# Nanobody swaps against an actinomycete winged helix-turn-helix regulator

The target was a winged helix-turn-helix transcriptional regulator from Actinomycetes, possibly a single domain of it: MTDLTPEPAAVPDLDLPTEAQVVVAVTTLALLADPTRLRVLWLLARGDREVSALSALTGASASATSQHLAKLRLAGLVSMRKDGRSHVYSARGAHVRALVDEALYYADHRVSGEPDHQ

The starting nanobody, numbered sequentially along its chain, was: QVQLVESGGALVQPGGSLRLSCAASGFDVSLYIMRWYRQAPGKEREWVAGMRSYDGGTSYEDSVKGRFTISRDDARNTVYLQMNSLKPEDTAVYYCNVFGLPSYWGQGTQVTVSS

A model of the two together, with the target as the first chain:
Amino acid sequence: MTDLTPEPAAVPDLDLPTEAQVVVAVTTLALLADPTRLRVLWLLARGDREVSALSALTGASASATSQHLAKLRLAGLVSMRKDGRSHVYSARGAHVRALVDEALYYADHRVSGEPDHQ
Amino acid sequence: QVQLVESGGALVQPGGSLRLSCAASGFDVSLYIMRWYRQAPGKEREWVAGMRSYDGGTSYEDSVKGRFTISRDDARNTVYLQMNSLKPEDTAVYYCNVFGLPSYWGQGTQVTVSS
Repeated sequence: MTDLTPEPAAVPDLDLPTEAQVVVAVTTLALLADPTRLRVLWLLARGDREVSALSALTGASASATSQHLAKLRLAGLVSMRKDGRSHVYSARGAHVRALVDEALYYADHRVSGEPDHQ
Repeated sequence: QVQLVESGGALVQPGGSLRLSCAASGFDVSLYIMRWYRQAPGKEREWVAGMRSYDGGTSYEDSVKGRFTISRDDARNTVYLQMNSLKPEDTAVYYCNVFGLPSYWGQGTQVTVSS
């Protein structure tokens, strides 16, 4: 009897992300799951800003804005530098902008009812 | 003050080429998702092409893939749409758009493809 069974296609070994990667990713996404923090990150991805500017632009109080920034800074999503007496905040790198932009762009497709497009 | 000004629309013959420009002011095009839309007479505005800010990745509506190219010149704060192998069905007013909160639109530029 000739074995006519085709060799099974090689099933790719699916490498899972490491536990450390998953923990950081989940923590990062949880921080984006707040309307004010999402807006703060959107604004910081487009330019460095002080607490007062972020408070004015988002409509959150200065105290709430500072608390959000503290959470974002602890998680490494924003950094802070002193410029004279001012504390100036920055988004940490292009990955933060990418995450925020894709989340909002996806949401825009859902809200607008447009066909899914890239 | 955000402003988008499209230009470069013209009457061309089928198979021809055009380059549309979208000059932006009031924001940095390199930090936003930039898009082109078009609206033919009596039809709804439809998405044509888009460009991501963070890696410059581009995407296209199926009917224009391989014929249209979106690009940007950060020094001039300008977005382009290179349109090749134009067809009569590409006849439309073309609009530039910046995705944001709020989202802004240009005034449009007319492209007519006719023999």

All structures and binding effects here, however plausible, were computed rather than measured.

## CDR2 and its neighbouring loops

Round 1 tried S53H in CDR2, which ranked far worse than the starting design. The binder's S53 had hydrogen-bonded to the target's R97 and D101, and with histidine no reliable binding mode emerged. A ring may be too bulky for a site where a small hydroxyl fitted between charged side chains.

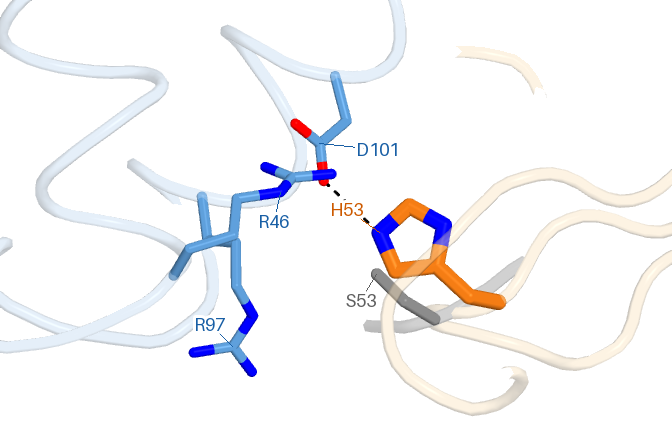
Binder swap S53H beside target R46, R97 and D101, with the old side chain gray, the new one orange and target residues blue. These views use one predicted model apiece and draw its polar contacts as dashes; the text goes by what most predictions agree on, which may be fewer bonds.

In round 2, S30M/L101F ranked better and became the incumbent. CDR1 position 30 only grazed the target's R97 with either residue. In CDR3, the binder's L101 had just brushed target W42, whereas F101 rested against both W42 and L104. Binder R35 traded its salt bridge to target D108 for a hydrogen bond to Y105. Binder Y37 stopped packing against target E114, and binder Y54 lost its hydrogen bond to target E102. Fuller cover of a hydrophobic patch is a plausible explanation, but neither swap was tested alone.

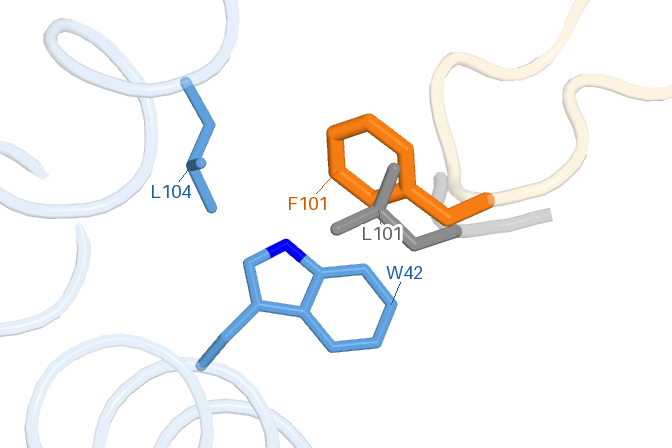
Binder swap L101F with target W42 and L104.

Round 3 combined S53A/F99Y, and the pair underperformed the incumbent badly in silico. No dependable complex was predicted. Alanine removed the hydroxyl that had bonded to target R97 and D101, while tyrosine added one to the CDR3 ring lying against target L104, Y105 and D108. Either could have been responsible, although both this round and round 1 were consistent with a need for serine at 53.

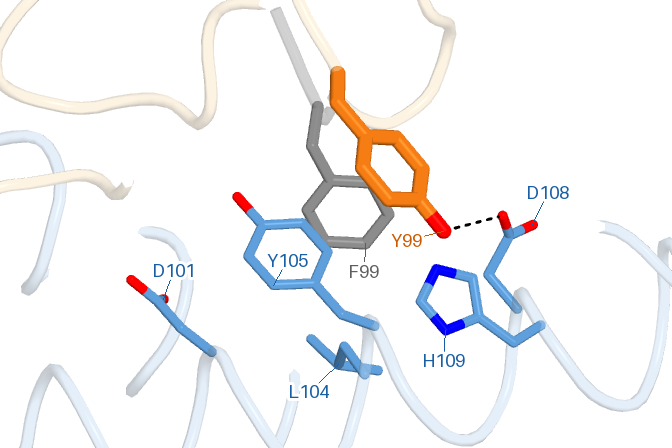
Binder swap F99Y with target D101, L104, Y105, D108 and H109.

## Around the target's E102 and Y105

R52T, in round 4, ranked far worse. The binder's R52 had reached from CDR2 to form a salt bridge with target E102 while lying against E102 and Y105. Threonine has neither the length nor the charge for that, which probably explains why the nanobody could no longer be placed with confidence.

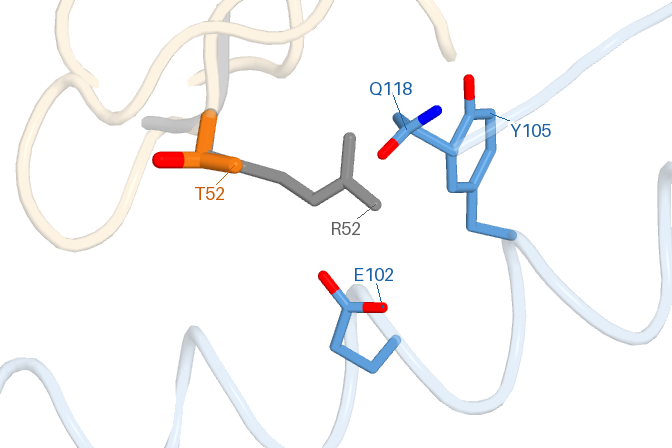
Binder swap R52T with target E102, Y105 and Q118.

Round 5 brought I33G in CDR1, and it too underperformed by a wide margin in silico. The binder's I33 had packed against the ring of target Y105, and the glycine variant had no convincing docked position. Removing the side chain presumably left a hollow beside that ring and may have loosened the loop.

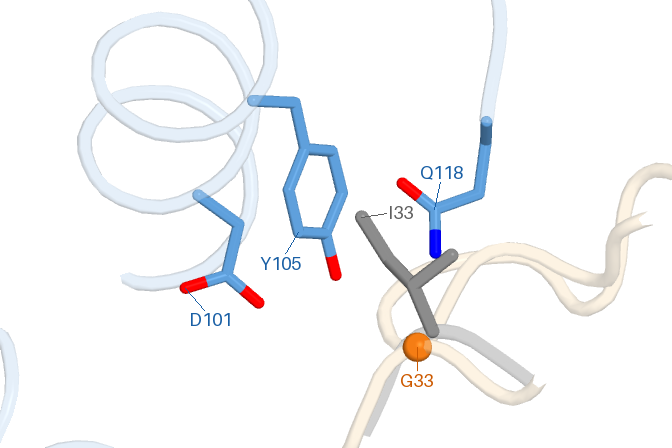
Binder swap I33G with target D101, Y105 and Q118.

## CDR3 and the edge of CDR2

With F99W in round 6, the design outperformed the incumbent in silico and replaced it. The binder's F99 had lain against target L104, Y105 and D108. W99 kept L104 and Y105, extended to W42 and D101, and hydrogen-bonded to D108, against which the binder's F101 now also packed. Tryptophan seems suited to a hydrophobic patch with an acidic rim, since it offers both a broad ring and an NH donor.

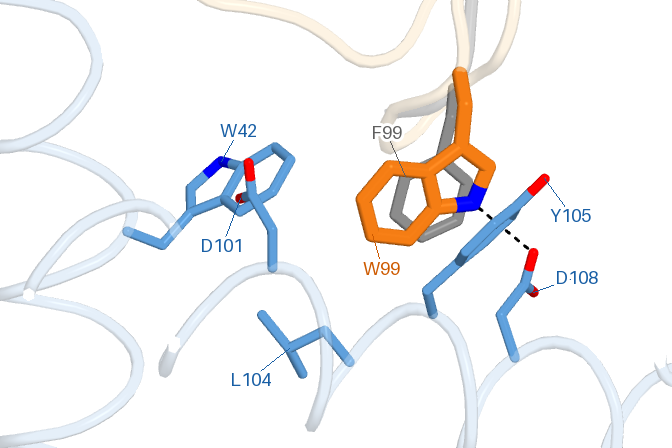
Binder swap F99W with target W42, D101, L104, Y105 and D108.

Round 7 tested G57S in CDR2, which ranked better and was carried forward. Neither glycine nor serine made lasting contact with the target, so the contacts did not explain the gain. Serine might have steadied the loop.

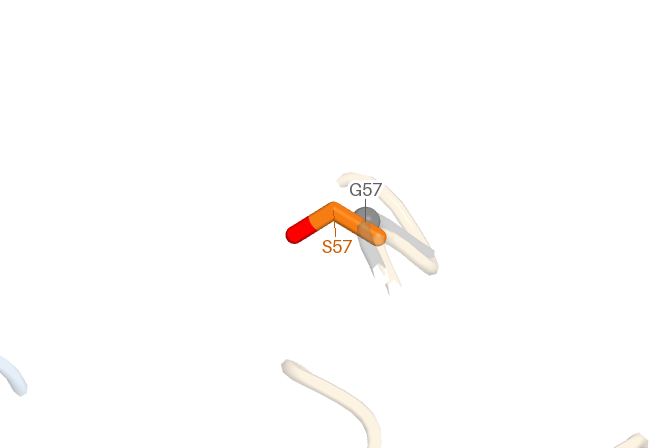
Binder swap G57S, with no target residue near enough to be drawn.

## CDR1 and CDR2, from the target's R46 to Y105

Y32I/Y54F, in round 8, ranked far below the incumbent. In CDR1, the binder's Y32 had leaned on target R46, but I32 found no stable partner. Its neighbour L31 lost both its packing and its backbone hydrogen bond to R46. In CDR2, F54 sat against target A98 just as tyrosine had. Elsewhere, binder W47 left target Q118, and binder W99 gained packing on target D108. The losses around R46 suggested position 32 as the cause, though the pairing left that open.

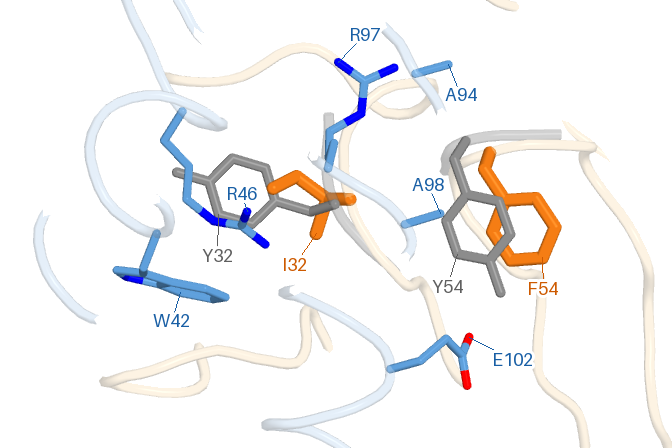
Binder swaps Y54F and Y32I with target W42, R46, A94, R97, A98 and E102.

Round 9 paired R52Y/F101R and underperformed heavily in silico. The prediction gave no trustworthy arrangement of the two chains. Tyrosine at 52 could not keep the salt bridge to target E102, and arginine at binder position 101 put a charge where a ring had covered target W42, L104 and D108. Both changes were plausibly costly, and their effects could not be separated.

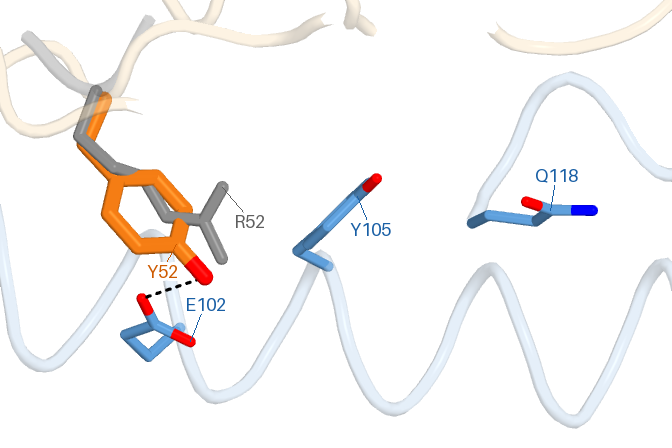
Binder swap R52Y with target E102, Y105 and Q118.

Round 10 repeated I33G, now on the incumbent carrying W99 and S57, and again it ranked far worse. This time a complex could be inspected. G33 had no lasting contact with the target, and binder R35 also lost its hydrogen bond and packing with target Y105. This suggested that I33 both covers the tyrosine and helps hold it against R35.

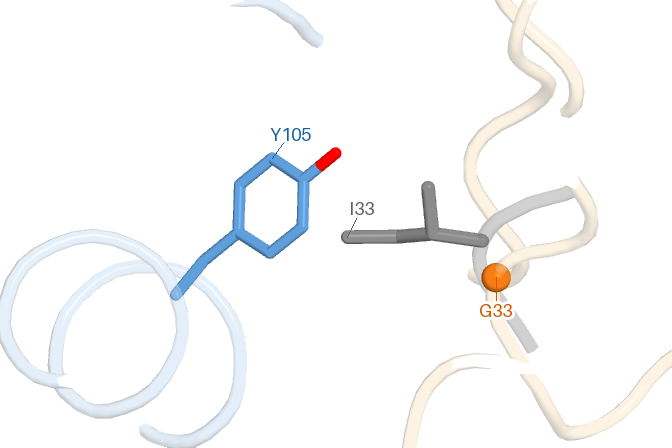
Binder swap I33G with target Y105.

In round 11, L31Y/Y32E ranked much worse than the incumbent. Both CDR1 positions abandoned target R46 for R97, with Y31 bonding through its backbone and E32 forming a salt bridge. Meanwhile binder S53 lost its own hydrogen bond to R97, and binder F101 came away from target L104. The new charge pair apparently did not repay what was displaced, though neither swap could be singled out.

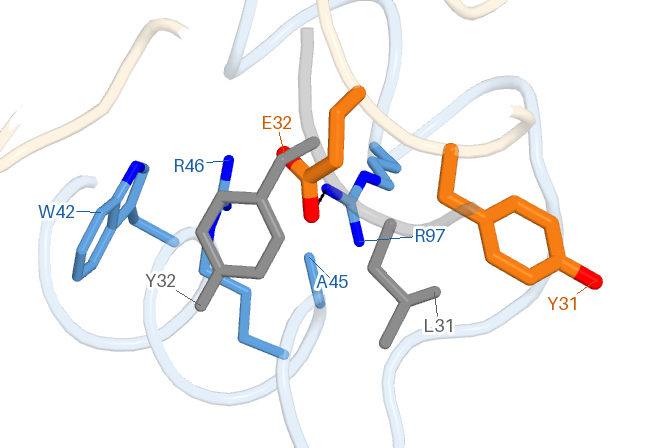
Binder swaps L31Y and Y32E with target W42, A45, R46 and R97.

R52K followed in round 12 and underperformed in silico, though less severely than R52T had. Lysine kept the salt bridge to target E102 but lost arginine's packing against E102 and Y105. Taken together, the variants at 52 suggested that positive charge does part of the work and that arginine's flat guanidinium group adds useful surface contact.

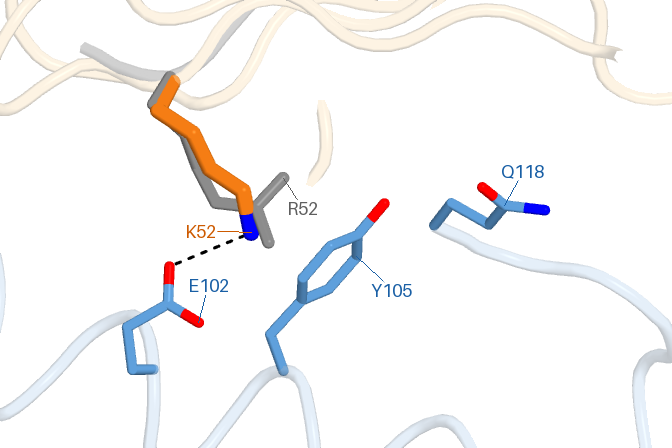
Binder swap R52K with target E102, Y105 and Q118.

Round 13 made the swap Y32G, which ranked worse. Glycine hardly reached target R46, and the backbone hydrogen bond from binder L31 to R46 disappeared. Binder R52 also stopped packing on target E102, and binder S53 lost its bond to target R97. The tyrosine ring therefore seemed to help seat CDR2 as well as CDR1.

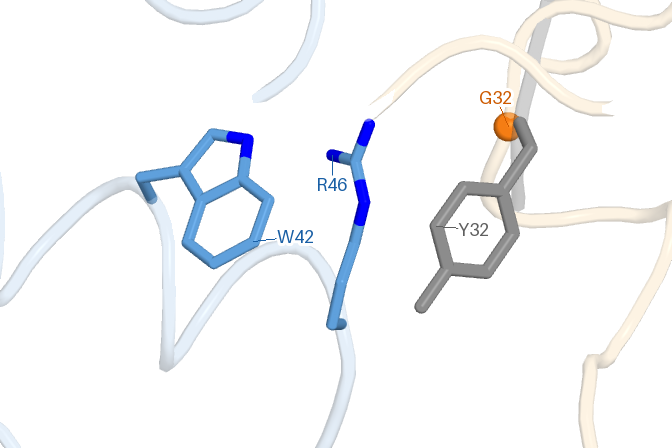
Binder swap Y32G with target W42 and R46.

The round 14 swap, R35S in CDR1, underperformed sharply in silico. The binder's R35 had both hydrogen-bonded to and packed against target Y105, whereas serine held no persistent contact. The nanobody shifted on the target, and its W99 lost contact with target D101. The long arginine probably braced the binder's orientation.

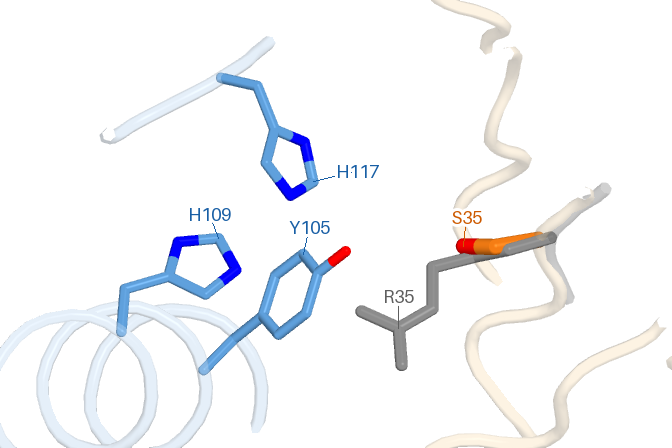
Binder swap R35S with target Y105, H109 and H117.

Y32D, tried in round 15, ranked far worse. Aspartate replaced the ring's packing on target R46 with salt bridges to R46 and R97, but it also sat near the like-charged target D101. Binder L31 left R46 and moved its backbone hydrogen bond to R97, and binder R35 lost its bond to target Y105. Repulsion and a displaced loop may explain why aspartate fared worse even than glycine. Every design that replaced Y32 lost the L31 backbone bond to R46.

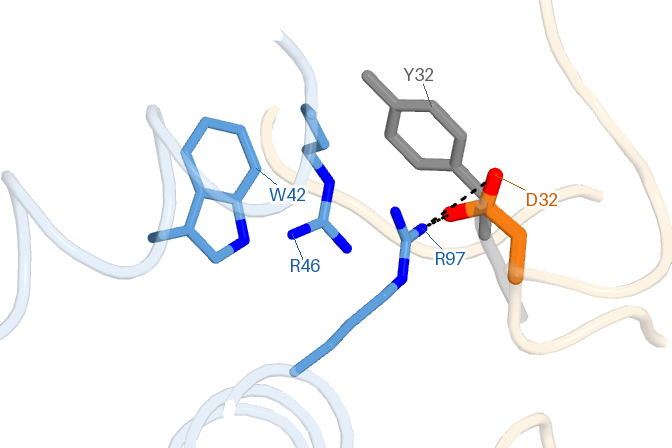
Binder swap Y32D with target W42, R46 and R97.

## The target's C-terminal tail

In round 16, S59N in CDR2 ranked about level with the incumbent and was not kept. The binder's S59 had packed against target Q118 and hydrogen-bonded to its backbone. Asparagine also packed and hydrogen-bonded there, so this site appeared to accept either small polar residue.

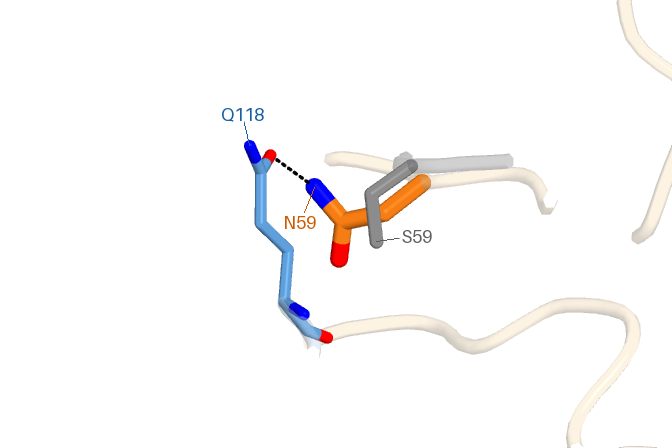
Binder swap S59N with target Q118.

## What the predictions favor

The best design was the incumbent from round 7, carrying S30M/G57S/F99W/L101F. It ranked far better than the start and had a confidently predicted interface.

Its sequence was: QVQLVESGGALVQPGGSLRLSCAASGFDVMLYIMRWYRQAPGKEREWVAGMRSYDGSTSYEDSVKGRFTISRDDARNTVYLQMNSLKPEDTAVYYCNVWGFPSYWGQGTQVTVSS

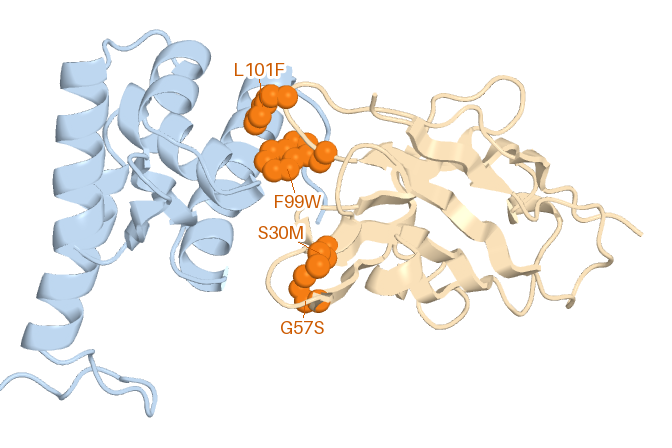
The final complex, with the target pale blue, the binder pale orange and side chains that differ from the start as orange spheres.

The predictions favor large aromatics in CDR3 over the target's W42 and L104. Tryptophan at binder position 99 also hydrogen-bonds to target D108, and phenylalanine at 101 adds packing, though its benefit was seen only together with M30. Target Y105 is best surrounded by the binder's I33, R35, R52 and W99. Position 52 calls for arginine, which supplies both packing and a charge for target E102.

At target R46, the predictions favor the binder's Y32 ring, with L31 placed to bond through its backbone. Target R97 appears to suit the small hydroxyl of binder S53. Toward the edge, serine is preferred to glycine at binder position 57 for reasons the contacts leave unclear, and position 59 takes serine or asparagine.

The changes to avoid are shortening binder side chains 32, 33, 35 or 52, putting histidine at 53, and placing an acid at 32. Although the nearby target arginines offered an acid salt bridges, the designs that formed them gave up established contacts and ranked far worse.